Side-chain changes in a minibinder against a cupin domain

The target is a cupin type-2 domain-containing protein from the Nitrospinae/Tectomicrobia group.

Target sequence: MIMPVYRFEDLPDVQHNPGLSSNRGETIKGERMYFAHRRRPAGTEAKPHHHPNEQFIYVLKGREKFWLDGVEHVVGPGDVIHVPANTVHATLALEDMETIYVKDTSWGLKGVPAGEKAPEAMPPDDPF

Starting binder sequence: SKKSPEELELEADLERYQEQMKELEAKVAKKKGESEEDEKLDEAFLRVYRVMIDSTKKELKALR

Computed backbone of the complex, before any changes:
Amino acid sequence: MIMPVYRFEDLPDVQHNPGLSSNRGETIKGERMYFAHRRRPAGTEAKPHHHPNEQFIYVLKGREKFWLDGVEHVVGPGDVIHVPANTVHATLALEDMETIYVKDTSWGLKGVPAGEKAPEAMPPDDPF
Amino acid sequence: SKKSPEELELEADLERYQEQMKELEAKVAKKKGESEEDEKLDEAFLRVYRVMIDSTKKELKALR
Repeated sequence: MIMPVYRFEDLPDVQHNPGLSSNRGETIKGERMYFAHRRRPAGTEAKPHHHPNEQFIYVLKGREKFWLDGVEHVVGPGDVIHVPANTVHATLALEDMETIYVKDTSWGLKGVPAGEKAPEAMPPDDPF
Repeated sequence: SKKSPEELELEADLERYQEQMKELEAKVAKKKGESEEDEKLDEAFLRVYRVMIDSTKKELKALR
């Protein structure tokens, strides 16, 4: 019996959504879920965007402002953020951030910023 | 009397957010016959920019 076991330190550490987000890190793509480890330096942002994926974000380290629709949240270690499908959100790292997130695989990992239309089939923007 | 690096960065953030919101407002004002879904999405982006701007203004007020 083979049980797939991953170590994030052995996976590619890449910049995600350049120009939109400072997120950097490793990604595991399962059959129905992405499982991702992300870091963002203090003072950096994710600009307002949305995506068809539903997402849950677990904060491991740091504090950030998380704007979800019209509400500001300040989140820190132990908090979990639920981003419903196609909900506009943005972030500003108040400290160096480290998170784990999951997204469903109905879409790639690319965020859709203001004024852009999502293509009908979005290719993955990860270099895996 | 001299602005801190934090105040300078918040001022830059505020200006950037305000410019981005202005551009989006102009774009929204020019749209015609847009779907209800597209209109709701535009409104959601505007709401996010408003809260970002309000948050930045509050932080600047607290520093000054």

Every structure and every effect on binding described here is a computed prediction, plausible but never measured.

1. R47S versus the incumbent, here the starting design: predicted binding is weaker. Arg47, on the binder's second helix, forms a salt bridge with Asp69 in a target loop. Serine is short and uncharged and only grazes the target's Gly70, while the binder's Val51, a turn along, loses touch with the target's Trp67. The missing charge pair is the likeliest cost, and Arg47 stays.

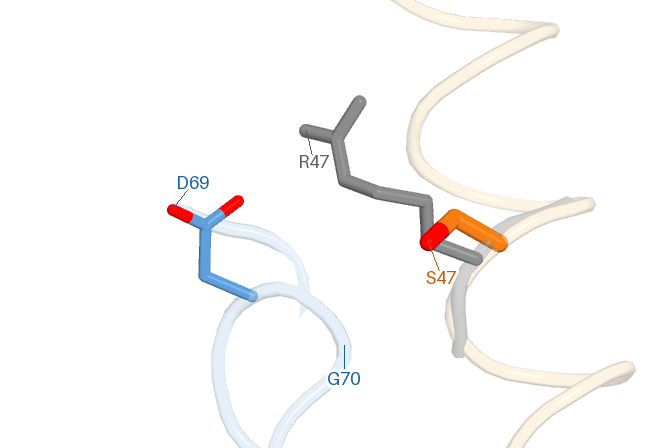
R47S beside target Asp69 and Gly70, with the old side chain in gray, the new one in orange and target residues in blue. Throughout, dashed lines are the polar contacts of just the one model drawn; a bond that most other predictions lack is treated as absent in the text.

2. Assuming the binder acquires R16K, the complex is expected to be more stable. Arg16, on the first helix, pairs with Glu45 on a target strand, and lysine keeps that salt bridge. Its compact amine may suit the geometry better than the broad guanidinium group, but the contacts do not explain the gain. The Lys16 design becomes the incumbent.

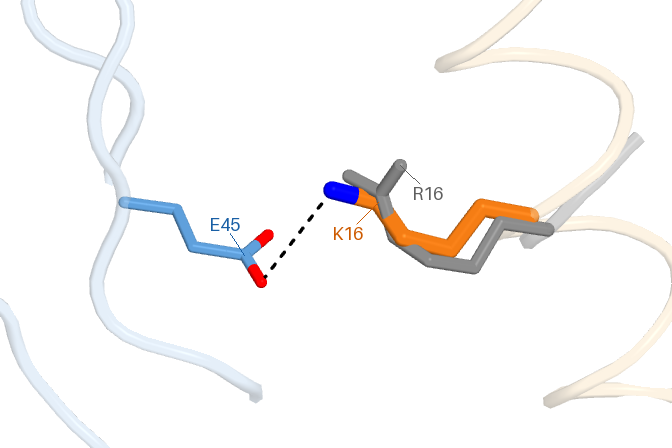
R16K with target Glu45.

3. Benchmarked against the incumbent, V51S ranks lower for predicted binding. Val51, on the second helix, rests against the target's Trp67, Gly70 and Glu72. Serine stays by Gly70 and hydrogen-bonds to its backbone, but lets go of Trp67 and Glu72. A hydroxyl must shed water to make such a bond, which probably leaves too little profit to cover the lost nonpolar contact. Val51 is kept.

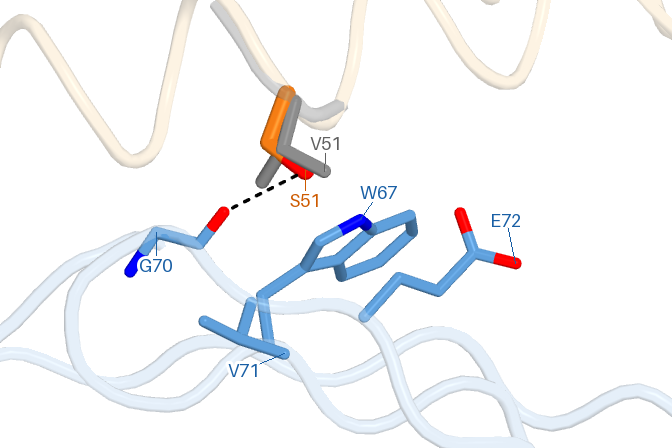
V51S among target Trp67, Gly70, Val71 and Glu72.

4. The model says F45N strengthens the interface. Phe45, on the second helix, spreads across the target's Pro48, His49, His50, Val88, Pro113 and Ala114, whereas asparagine reaches only Val88 and Ala114. That looks like a loss until we look at the rest of the binder. Lys27 now meets the target's Gly115, Lys31 hydrogen-bonds to the backbone of that glycine, and Lys16 nestles against the target's Glu45, although Ser55 gives up its hydrogen bond to the target's Lys65. My reading is that removing the ring lets the binder settle closer to the loop carrying Gly115. Asn45 joins Lys16 in the incumbent.

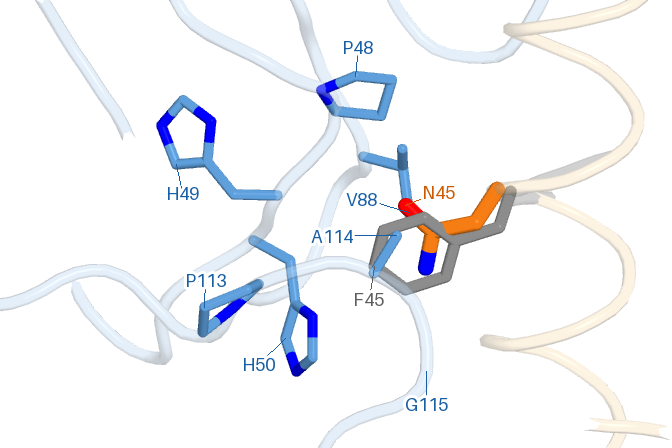
F45N with target Pro48, His49, His50, Val88, Pro113, Ala114 and Gly115.

5. L24T is thought to leave the binder far less able to bind. Leu24, on the first helix, lies against the target's Ala114. With threonine the model cannot place the binder reliably, so there are no new contacts to interpret. Threonine is shorter, more polar and less comfortable in a helix, and could disturb either this contact or the binder's own fold. Leu24 remains.

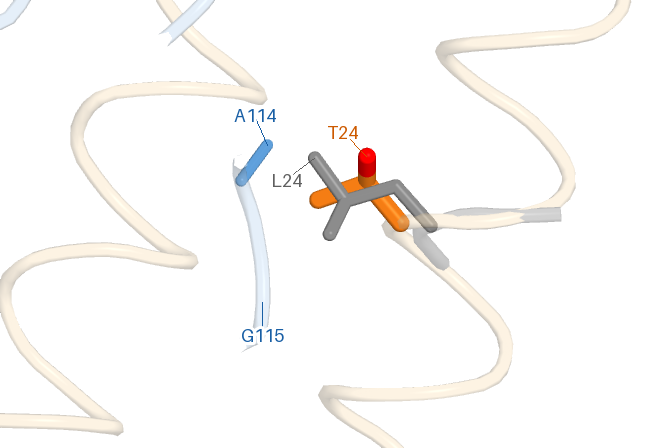
L24T, laid onto the earlier design's pose, near target Ala114 and Gly115.

6. A44L versus the incumbent: much weaker in the prediction. The methyl group of Ala44, on the second helix, sits against the target's Val88. The leucine variant has no trustworthy docked arrangement. Presumably the helix runs so close to the target here that a larger side chain, even a hydrophobic one, has nowhere to go. Alanine is retained.

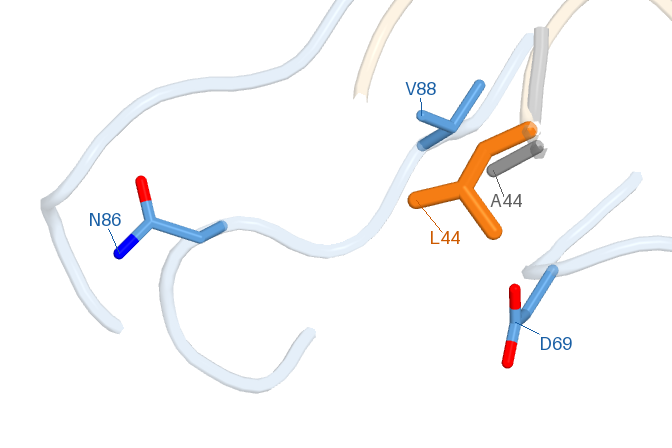
A44L, laid onto the earlier design's pose, near target Asp69, Asn86 and Val88.

7. If the incumbent, now carrying Asn45, acquires V51S, the modelled complex is less stable. As in round 3, serine gains a hydrogen bond to the backbone of the target's Gly70 and gives up Trp67. This time the binder's Lys27 also slips away from the target's Gly115. The same result in two backgrounds suggests that valine's nonpolar bulk is worth more than the hydrogen bond, and valine stays.

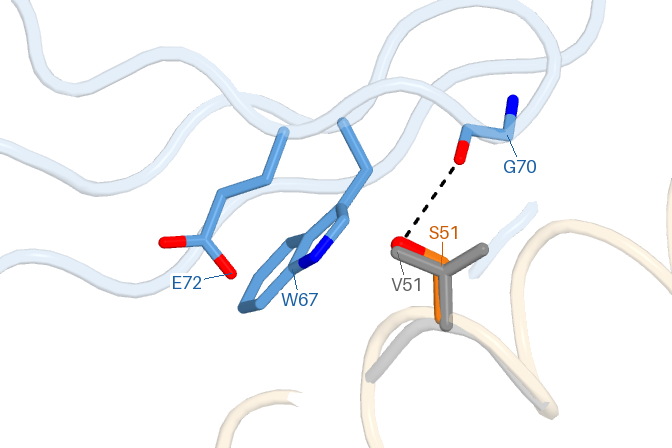
V51S with target Trp67, Gly70 and Glu72.

8. Set against the incumbent, V48T ranks higher for predicted binding. The binder's Val48, on the second helix, touches the target's Pro48, Asp69 and Val88, and threonine keeps only Pro48. The two side chains have nearly the same shape, with a hydroxyl replacing a methyl. That may be easier to accommodate near the charged Asp69, but no new hydrogen bond appears, and the contacts alone do not account for the improvement. Thr48 is carried forward with Lys16 and Asn45.

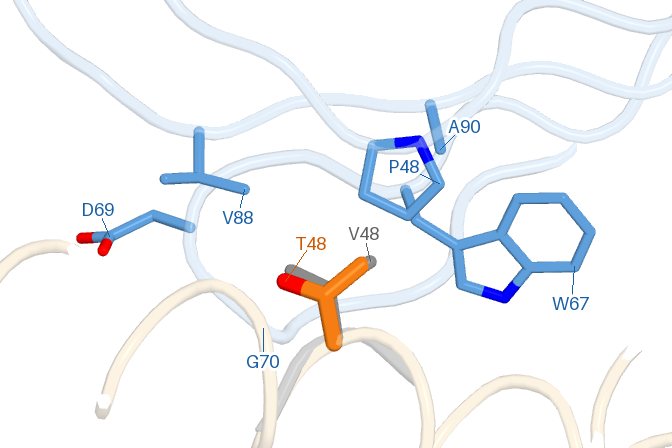
V48T among target Pro48, Trp67, Asp69, Gly70, Val88 and Ala90.

9. According to the model, N45F greatly weakens the interface. The restored ring again covers the target's Pro48, His49, His50 and Pro113, in addition to the Val88 and Ala114 that asparagine touches. The binder's Thr48 also picks up Val88, and its Met52 reaches the target's Ala90. Yet the hydrogen bond from the binder's Lys31 to the Gly115 backbone disappears. That bond arrives with asparagine in round 4 and leaves with it here, which suggests that how the binder sits against this loop matters more than how much surface the ring covers. Asn45 stays.

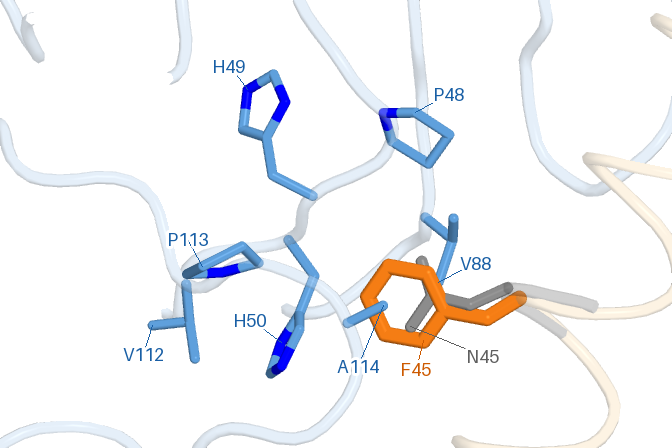
N45F with target Pro48, His49, His50, Val88, Val112, Pro113 and Ala114.

10. L41F is predicted to leave the binder about as able to bind as before. Leu41, on the second helix, leans on His50 in a target loop. Phenylalanine keeps that contact and extends to the target's Asn86. There seems to be room for a ring here but no clear reward for it, so the incumbent keeps leucine.

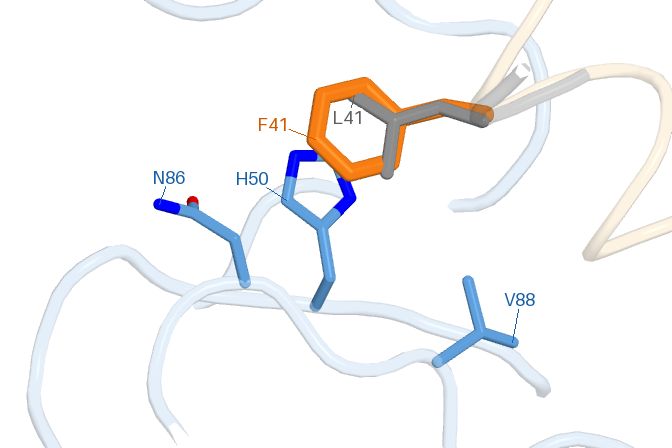
L41F beside target His50, Asn86 and Val88.

11. L41T versus the incumbent: weaker, by the model's estimate. Threonine still touches the target's His50, so the partner is unchanged and does not itself explain the drop. Since leucine and phenylalanine perform alike, I infer that the position needs a sizeable nonpolar side chain to cover the histidine ring, though threonine's poorer fit to a helix may contribute. Leu41 is kept.

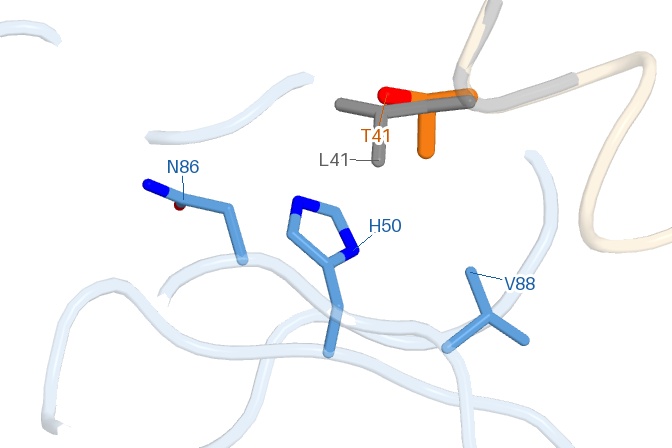
L41T beside target His50, Asn86 and Val88.

12. Should the binder acquire Y17W, the complex is expected to be about as stable as before. Tyr17, on the first helix, only brushes the target's strand residues Glu45, Trp67 and Leu92. Tryptophan hydrogen-bonds to Glu45 and makes firmer contact with the other two. These additions bring no clear benefit, perhaps because tyrosine already does what is needed of an aromatic residue here. The incumbent is unchanged.

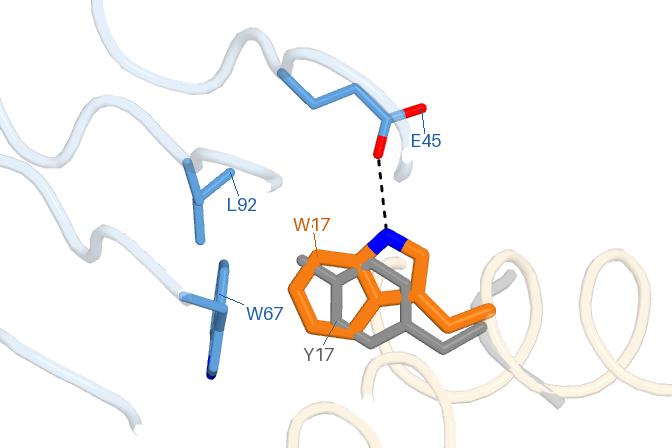
Y17W with target Glu45, Trp67 and Leu92.

13. Compared with the incumbent, V51Y ranks far lower for predicted binding. In this background the binder's Val51 touches only the target's Gly70, and tyrosine adds the neighbouring Val71. A residue facing a glycine lies close to the target's main chain, where a large ring could easily prop the helix away. With serine also unfavorable, the site appears to prefer something both compact and nonpolar. Val51 remains.

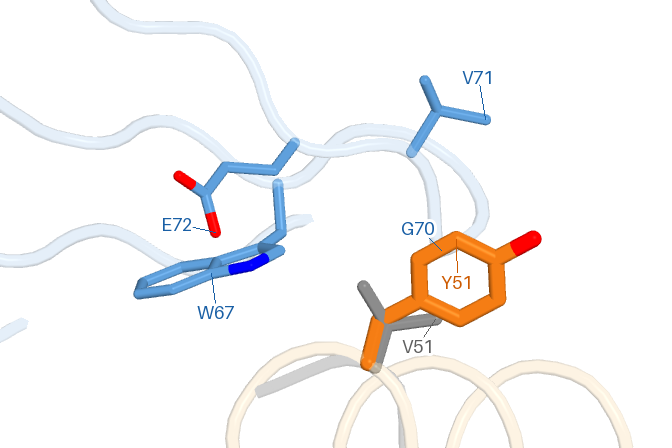
V51Y among target Trp67, Gly70, Val71 and Glu72.

14. The model says D13N leaves the interface essentially intact. Asp13, on the first helix, makes only glancing contact with the target's Leu92, and asparagine does the same. Removing the charge while keeping the shape has little effect, as one might expect for a peripheral residue with no charged partner on the target. Asp13 is retained.

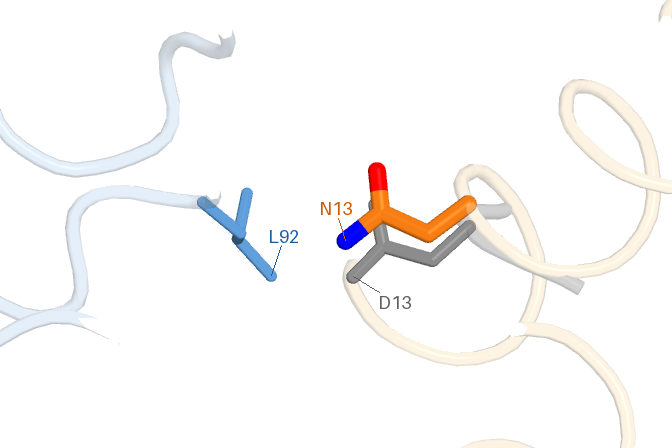
D13N near target Leu92.

15. Y17G is thought to make the binder much less able to bind. Glycine has no lasting contact with the target, so tyrosine's light touch on Glu45, Trp67 and Leu92 is gone. The binder's Lys16 also stops lying against Glu45, while its Met52 gains the target's Ala90 and its Ser55 regains a hydrogen bond to the target's Lys65. The penalty is large for such slight direct contacts. Since tryptophan is tolerated, a bulky residue probably fills space and supports the first helix, which flexible glycine would tend to loosen. Tyr17 stays.

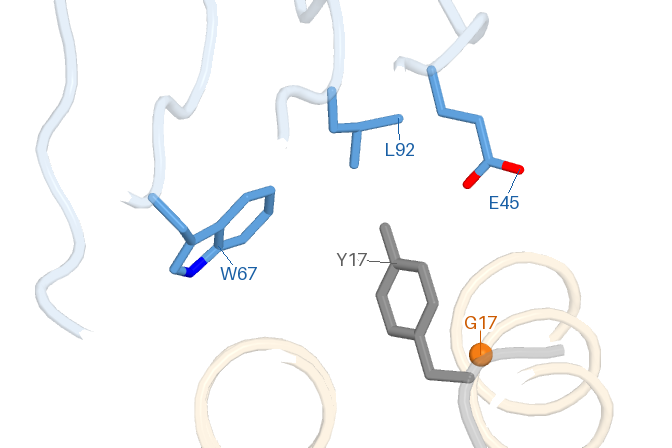
Y17G with target Glu45, Trp67 and Leu92.

16. E59R versus the incumbent: much weaker computed binding. Glu59, near the end of the second helix, forms a salt bridge with the target's Lys65, despite lying close to the like-charged Glu72. Arginine breaks that pair and puts a positive charge beside the lysine. Turning attraction into repulsion is the natural explanation, and Glu59 is kept.

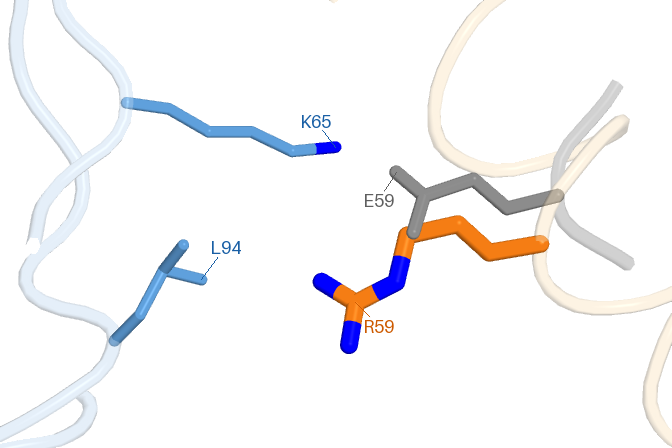
E59R near target Lys65 and Leu94.

The best design overall is R16K/F45N/V48T, from round 8. It is predicted to bind far better than the starting design, and the model is confident about its interface.

Final binder sequence: SKKSPEELELEADLEKYQEQMKELEAKVAKKKGESEEDEKLDEANLRTYRVMIDSTKKELKALR

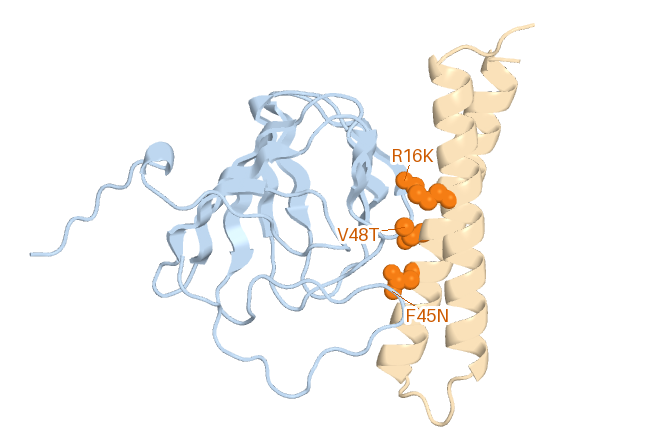
The whole final complex, with the target in pale blue, the binder in pale orange and the side chains that differ from the start as orange spheres.

Against this target, the predictions favor complementary charges around a closely fitting second helix. The binder should offer a positive residue at 16, preferably lysine, for the target's Glu45, and a negative one at 59 for the target's Lys65. Arg47, which pairs with the target's Asp69 in the starting design, is also worth keeping. Along that helix, the favored side chains are leucine or phenylalanine at 41 over the target's His50, alanine at 44 against Val88, asparagine at 45 by Val88 and Ala114, threonine at 48 against Pro48, and valine at 51 by Gly70. The binder's Tyr49, Met52 and Ser55 meet the target's Pro48, Trp67 and Glu72 respectively, but go untested.

Elsewhere the predictions favor an aromatic residue at binder position 17 and leucine at 24, while 13 accepts aspartate or asparagine. The binder's Lys27 and Lys31, also never varied, hold the target's Gly115 loop, with Lys27 forming a salt bridge to Glu116 in the final model. The changes to avoid are added bulk at 44 or 51, phenylalanine at 45, small polar replacements at 24, 41, 47 or 51, glycine at 17 and a positive charge at 59. In these models, a side chain that fits its site counts for more than one that simply touches more of the target.